# Interface substitutions in a minibinder against a DUF4143 domain-containing protein

Target, a DUF4143 domain-containing protein (possibly one domain of it): MVYRDIPQLFKIKDITILQSLLEIVIDRPGQLIEITELAKDLNLSRQTLSNYLLYLEQSFLLRKLYNFSNNRRKTERKLKKYYPTVLLDIIFKDDDLSRSKVFEWLIVNQLNADFFWRDSYKNEVDIIIAKDRPVPVEIKYGKIEVKSLLTFMKKFGVNKGYIISYDREDKLLIDNFIVEVIPAYKFLLDTKNPQHACRTS

Starting minibinder, 81 residues: MEELKRRFVSILDQSPLPQSEIERGKEKAKNIEALAFATNIMAFPHLRASQENAGDPELAADYRSKAEQLALLWKEVLDAQ

The two are predicted to dock like this:
């Protein structure tokens, strides 16, 4: 990156904190991060924590997702989610990692999208693919639930949503809404992939 | 189950992924449930590697083929449970 300043600027304390932050994200991929609360827990200033997270993001060790919104002024700041990048050695090193969280992590990285969605009533959709019409995608290792997905679709005026499931395949028709449940193996074969959803009128 | 595990190992032994990643994937496939999960997990890095190597079509196709083989095997392992 910009020449030798980065290695020269990191002290042993800084490296330890960066490793701890990475481990926190690895332990709970997709955790909502509120900067003020995390900074307090780590005894850091908000600015220092933000700088560490930015460094990890710019080093391609973390992927950051923003909360999706159609309100231009409100969109950008408050809630973030962080996922580790796909690092197989790290995934297989820690036997305590939840299979559902690893599954979510792998799908999020494969979809390569920049948004999740969460409203004030704590409805949440894992991934929003931001096109002219947003494409909501849930990731479900276990039980299929559609409530938050439908809430998003009603709010943003879209009639198609997707669930990438571990092993379930289905097509749900609910009023004017279509929810396609894609098993992971078909997603991997690229035969059904929300990234390829065409906008049709 | 030994036949499905043998196929998993065979696919991985032919993979262009780094050997450290291959050996770790093989270590996770101790039983049928673990084999299903290990097969699923290993498909994603092959798919990613295919996309990251788009400038080398033969290598990208090899990675994609491995991802597809693992995805289909994973389905078979799930159906065998």
């Amino acid at each position: 990156m910009v020449y030798r300043d980065i290695p020269q600027l990191f002290k042993i304390k800084d490296i330890t904190i960066l490793q701890s932050l990475l481990e926190i994200v690895i332990d709970r991929p997709g955790q909502l991060i509120e900067i003020t609360e995390l900074a307090k827990d780590l005894n850091l200033s908000r600015q220092t924590l933000s700088n560490y997270l930015l460094y990890l993001e710019q080093s391609f060790l973390l992927r950051k997702l923003y909360n999706f919104s159609n309100n231009r002024r409100k969109t950008e700041r408050k809630l973030k989610k962080y996922y580790p990048t796909v690092l197989l050695d790290i995934i297989f090193k820690d036997d305590d990692l939840s299979r559902s969280k690893v599954f979510e992590w792998l799908i999020v990285n494969q979809l390569n999208a920049d948004f999740f969605w969460r409203d004030s009533y704590k409805n949440e959709v894992d991934i929003i693919i931001a096109k002219d019409r947003p494409v909501p995608v849930e990731i479900k290792y276990g039980k299929i639930e559609v409530k938050s997905l439908l809430t998003f679709m009603k709010k943003f005026g879209v009639n198609k949503g997707y669930i990438i499931s571990y092993d379930r395949e289905d097509k749900l028709l609910i009023d004017n809404f279509i929810v396609e449940v894609i098993p992971a193996y078909k997603f991997l074969l690229d035969t059904k992939n929300p990234q390829h959803a065409c906008r049709t009128s | 189950m030994e036949e499905l595990k043998r196929r998993f190992v065979s696919i991985l032994d032919q993979s262009p992924l780094p050997q450290s990643e291959i050996e770790r994937g093989k270590e996770k496939a101790k039983n049928i449930e673990a084999l299903a999960f290990a097969t699923n997990i290993m498909a994603f890095p092959h798919l990613r590697a295919s996309q990251e190597n788009a400038g080398d079509p033969e290598l990208a196709a090899d990675y994609r083929s491995k991802a597809e083989q693992l995805a289909l095997l994973w389905k078979e392992v799930l159906d065998a449970q």

The site is largely helical. Target residues L106, I107, F187 and L188 form a hydrophobic center beside Q110, which receives F44 from binder helix 3. On one flank, binder helix 2 meets target L88 and F92 and the acidic D89 and D95. On the other, binder helix 4 lies along target Y166, Y185 and L189.

All structures and binding effects here are model predictions, and experiments might show otherwise. Each variant is built on and compared with the template, the best design up to that point. Substitutions always refer to the binder.

## The hydrophobic center and its rim

The first variant combines R24W and F44A, and predicted affinity falls sharply. In the template, binder R24 forms a salt bridge with target D89, while binder F44 rests among target L106, I107, Q110, F187 and L188. The variant cannot be placed reliably on the target, so its contacts are unknown. Alanine probably leaves the center unfilled, although the loss of the arginine may also contribute.

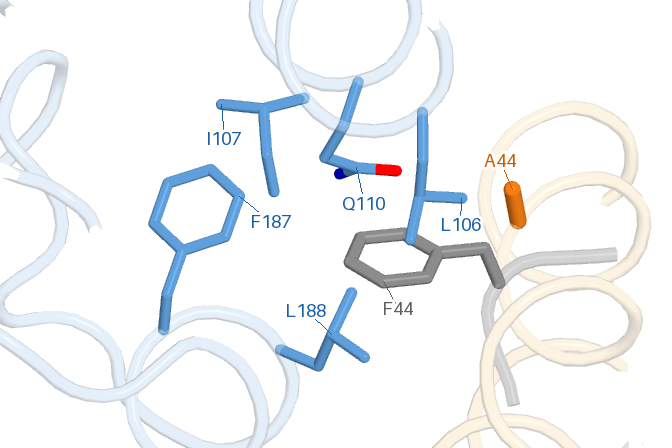
F44A beside target L106, I107, Q110, F187 and L188, with the old side chain in gray, the new one in orange and target residues in blue. The close-ups each come from a single predicted structure, whose polar contacts are dashed; some don't hold up in repeat predictions, and the text doesn't count them.

With E21Q, F37Q, F44Y and L72F, predicted affinity is far lower. Again, no dependable binding geometry emerges. Tyrosine adds a hydroxyl that may be costly to bury in the center, and glutamine removes the ring that binder F37 lays against target R99 and V102. Neither can be singled out, since the side chains facing target L88 and L189 change too.

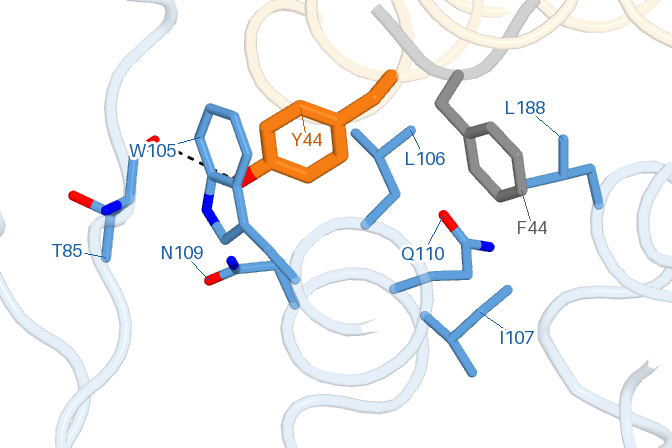
F44Y with surrounding target residues, including W105, L106, I107, Q110 and L188.

A variant carrying E21L and L47K outperforms the template in silico. Binder E21 lay against target L88, whereas L21 meets target F92, a suitably nonpolar partner. Binder K47 retains the leucine's contacts with target Q110 and L188, and adds a hydrogen bond to the L188 backbone and a salt bridge with target D190. Lysine plausibly suits this rim because its hydrocarbon stem covers nonpolar surface while its charged tip reaches polar groups. The two contributions are not separated, and both substitutions enter the new template.

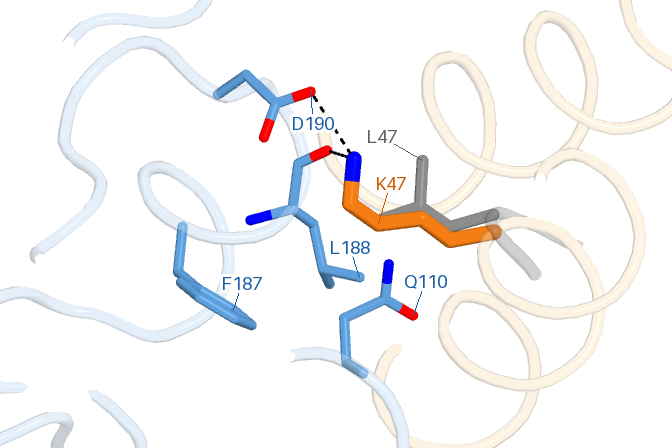
L47K with target Q110, F187, L188 and D190.

## Around target F92, Y166 and D190

R24H together with N40Q leaves predicted affinity essentially unchanged. Binder H24 stays against target F92 but gives up the salt bridge with target D89, suggesting that this pairing is dispensable. Binder Q40, a slightly longer amide, meets target Y166 as asparagine did. The template is retained.

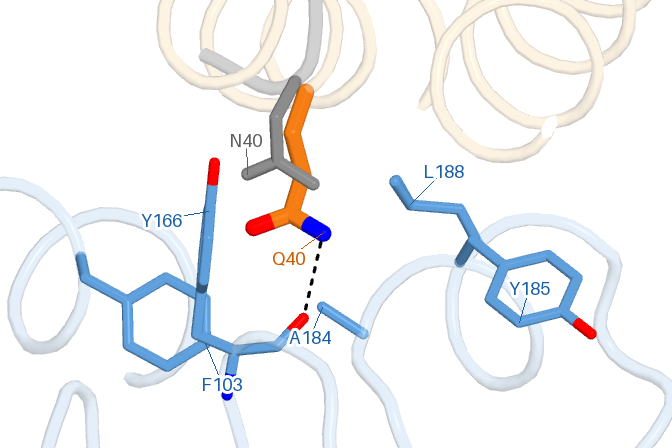
N40Q with target F103, Y166, A184, Y185 and L188.

The K28E and A36S variant performs on a par with the template in silico and is not adopted. Binder E28 still touches target F92 but loses the hydrogen bond to its backbone, and a salt bridge with target D94 gives way to a close approach of like charges. Meanwhile, binder S36 hydrogen-bonds to target Y166, which alanine only grazed. The effects may cancel, or both may be small.

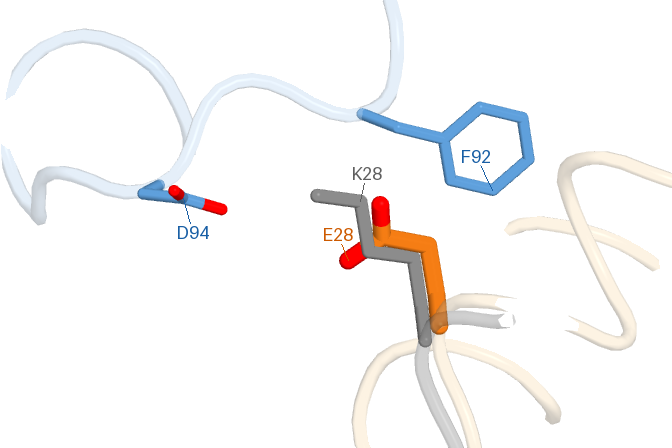
K28E with target F92 and D94.

When G25Q, K28R, A36L and A43T are combined, predicted affinity falls steeply. Binder G25 lay at the edge of target F92, and Q25 finds no lasting partner. Binder R28 remains against F92 without the backbone hydrogen bond. Binder L36 now leans on target Y166, binder F37 loses its contacts with that tyrosine, and binder T43 meets target L188 as alanine did. Enlarging three small residues may crowd the interface, though no single substitution is isolated.

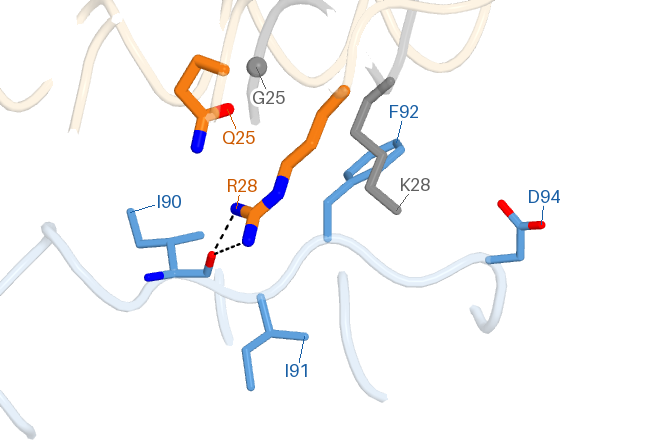
K28R and G25Q with target I90, I91, F92 and D94.

The pair R24Y and K47H underperforms in silico by a wide margin. Binder Y24 only brushes target I91 and F92, and the salt bridge to target D89 is gone. Binder H47 hydrogen-bonds to target Q110 but no longer engages target L188 or D190. Rigid rings may follow these surfaces less well than long, flexible side chains, weakening two separate parts of the interface at once.

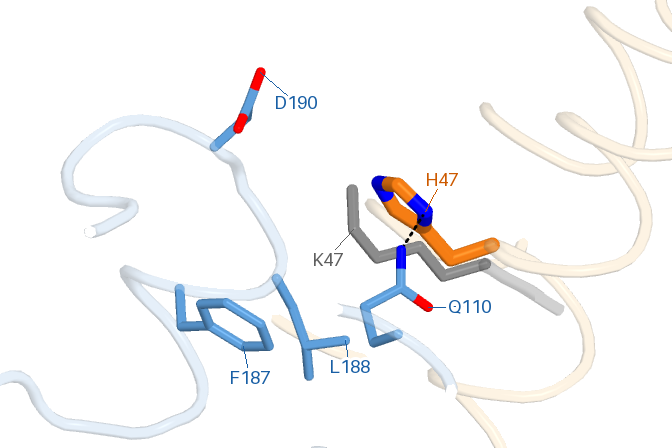
K47H with target Q110, F187, L188 and D190.

## The face formed by binder helices 3 and 4

Predicted affinity is much lower with F37V, N40W, I41F and Q51L. Binder positions 37, 41 and 51 all lose steady contact, having previously reached target residues including R99, L106 and Q110, respectively. The binder shifts on the site, and its W40 lies against target L87, whereas N40 faced target Y166. The added aromatic bulk may be incompatible with the original seating of helix 3, and removing binder F37 could compound this.

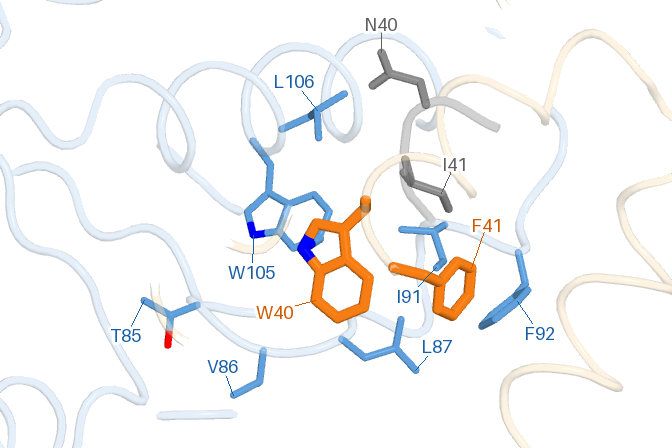
N40W and I41F, with the old binder overlaid on the new pose, near target L87, I91, F92, W105 and L106.

Introducing E52V, R64K, E68K and L72H makes little difference to predicted affinity, and the template stands. Binder positions 52 and 64 have no persistent target partner before or after. Positions 68 and 72 both stay against target L189, despite a charge reversal at one and a more polar side chain at the other. This edge appears to make few chemical demands.

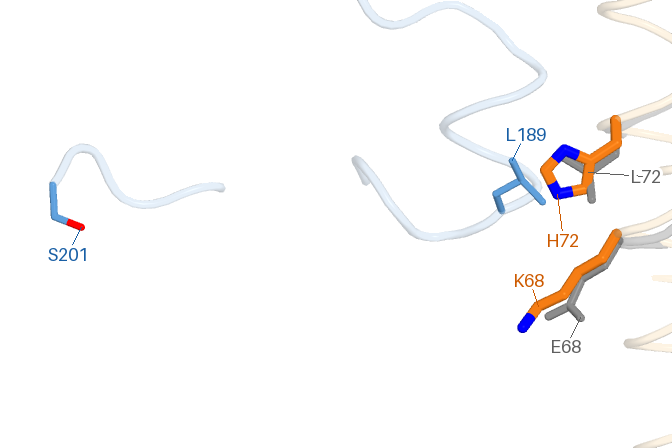
E68K and L72H with target L189 and S201.

A variant with N40I, I41Y, K47Q and K75L roughly matches the template in silico and is not carried forward. Binder position 40 trades target Y166 for A184 and Y185. Binder Y41 keeps target L106, adds V102 and hydrogen-bonds to D89, while binder L75 preserves the contact with target Y185. Binder Q47 still touches target L188 but lacks the lysine's hydrogen bond and salt bridge. Either those bonds are not essential, or the new contacts compensate.

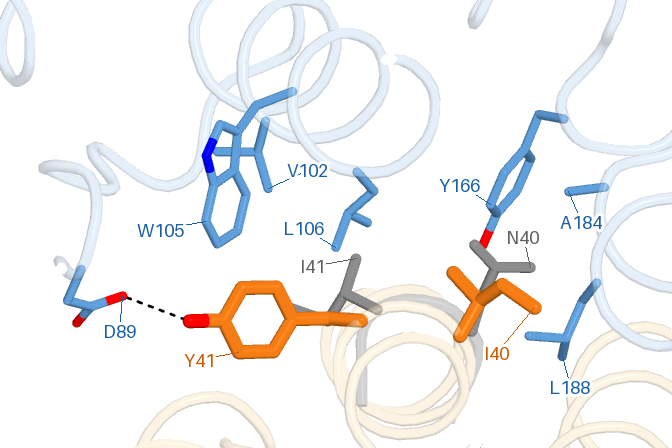
I41Y and N40I with target residues including D89, V102, L106, Y166 and A184.

Pairing K47Q with A71L makes predicted affinity fall markedly. Binder Q47 now engages only target Q110. Binder L71 touches the same target residues as alanine (Y185, L188 and L189), but binder A43 separates from target L188 and binder N40 from target Y166. Because K47Q is tolerated in the preceding variant, the likelier cause is the larger residue at 71 propping the surfaces apart, although the differing backgrounds leave this uncertain.

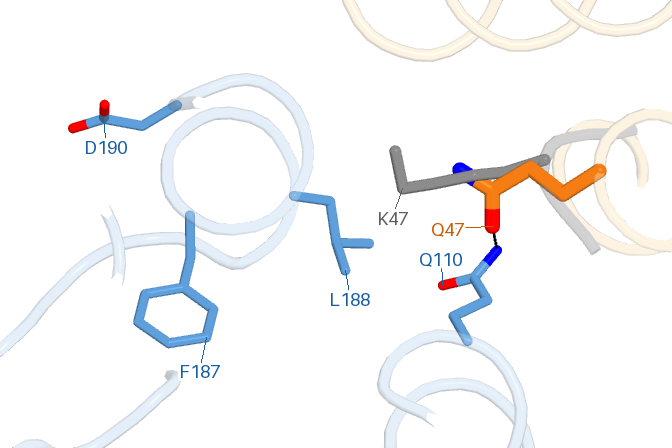
K47Q with target Q110, F187, L188 and D190.

With F44H and P45H, predicted affinity is lower. Binder H44 keeps most of the phenylalanine's neighbors, losing target F103, and its backbone hydrogen-bonds to target Q110. Binder H45 retains target L87 and adds Y3 and W105, while the salt bridge from binder K47 to target D190 disappears. A smaller, polar ring probably suits the hydrophobic center less well, and replacing proline may alter the local backbone. Additional contacts do not by themselves make a better design.

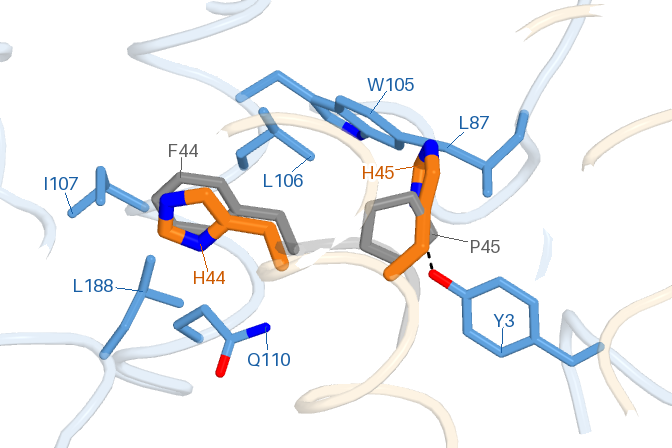
F44H and P45H with target Y3, L87, W105, L106, I107, Q110 and L188.

## The flanks of the site

The R24Q and K47F variant underperforms the template in silico. Binder Q24 keeps target F92 and binder F47 keeps target L188, but the salt bridges to target D89 and D190 are lost, as is that between binder K28 and target D94. Each is absent from some variant with unchanged predicted affinity, so their combined loss, or a poor fit of the ring at 47, may explain the decline.

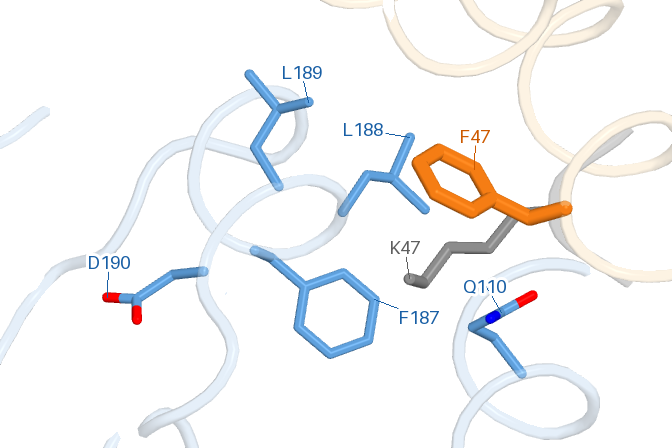
K47F with target Q110, F187, L188, L189 and D190.

On combining K28R, N40L, I41E and W74L, predicted affinity rises, and this variant becomes the template. Binder R28 stays against target F92 and pairs with target D95 in place of D94. The hydrogen bond to the F92 backbone passes to binder R24, which releases target D89. Binder L40 spans target F103 and Y166, plausibly a better match for these aromatic rings than an amide.

The other substitutions reduce contact. Binder E41 only skims the hydrophobic surface where isoleucine met target L106, and binder L74 keeps target Y185 but loses Y166 and D167. The contacts thus explain the gain only in part, and no substitution can take sole credit.

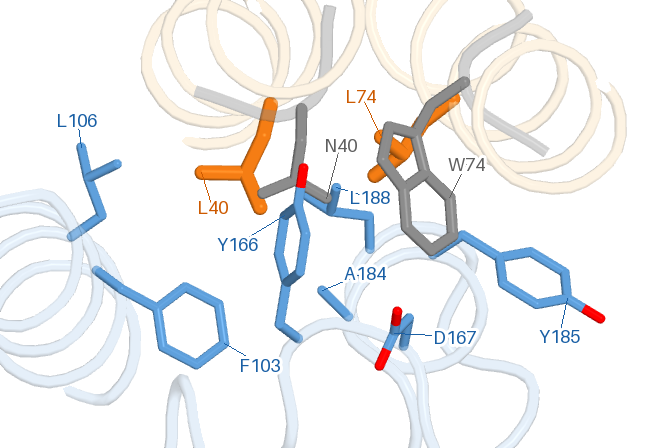
N40L and W74L with target F103, L106, Y166, D167, A184, Y185 and L188.

L21Q with L74Q leaves predicted affinity about level, so the template is kept. Binder Q21 holds target L88 but loses F92, and binder Q74 makes only glancing contact with target Y166 and Y185. Neither leucine appears essential in this background.

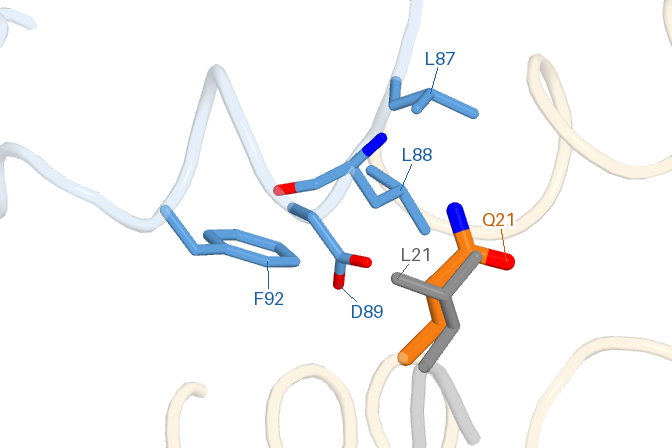
L21Q with target L87, L88, D89 and F92.

## The interface as a whole

The best design carries E21L, K28R, N40L, I41E, L47K and W74L, and its predicted affinity is far higher than that of the starting minibinder. Its interface is modelled with confidence.

Final sequence: MEELKRRFVSILDQSPLPQSLIERGKERAKNIEALAFATLEMAFPHKRASQENAGDPELAADYRSKAEQLALLLKEVLDAQ

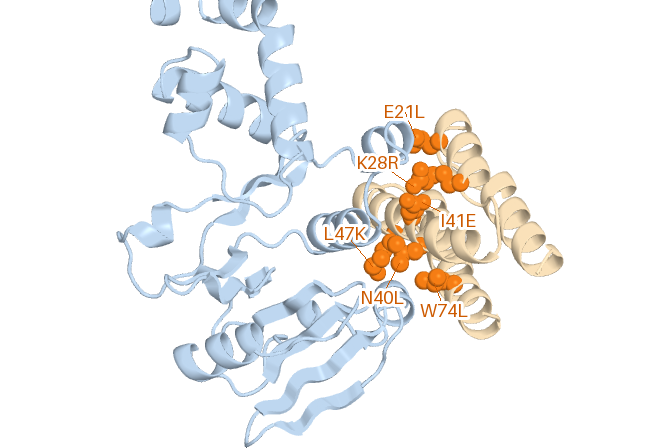
The final complex, with the target in pale blue, the binder in pale orange and side chains that differ from the start as orange spheres.

The predictions favor an interface built around binder helix 3. Phenylalanine at 44 fills the center formed by target L106, I107, F187 and L188, and phenylalanine at 37 covers target R99, V102, Y141 and Y166. Every variant replacing either underperforms in silico, though always alongside other substitutions. The favored design also places leucine at 40 against target F103 and Y166, and lysine at 47 within reach of the target's L188 backbone and D190.

On helix 2, long basic side chains at 24 and 28 suit target F92 and its acidic surroundings, although no individual salt bridge appears indispensable. Binder positions 21, 68, 72 and 74 accept polar residues, and position 41 need not be hydrophobic. The predictions disfavor combinations that put small or polar residues at 37 or 44, rings at 47, or large aromatics at both 40 and 41. They also favor keeping binder positions 25, 43 and 71 small, where the helices approach target F92 and L188.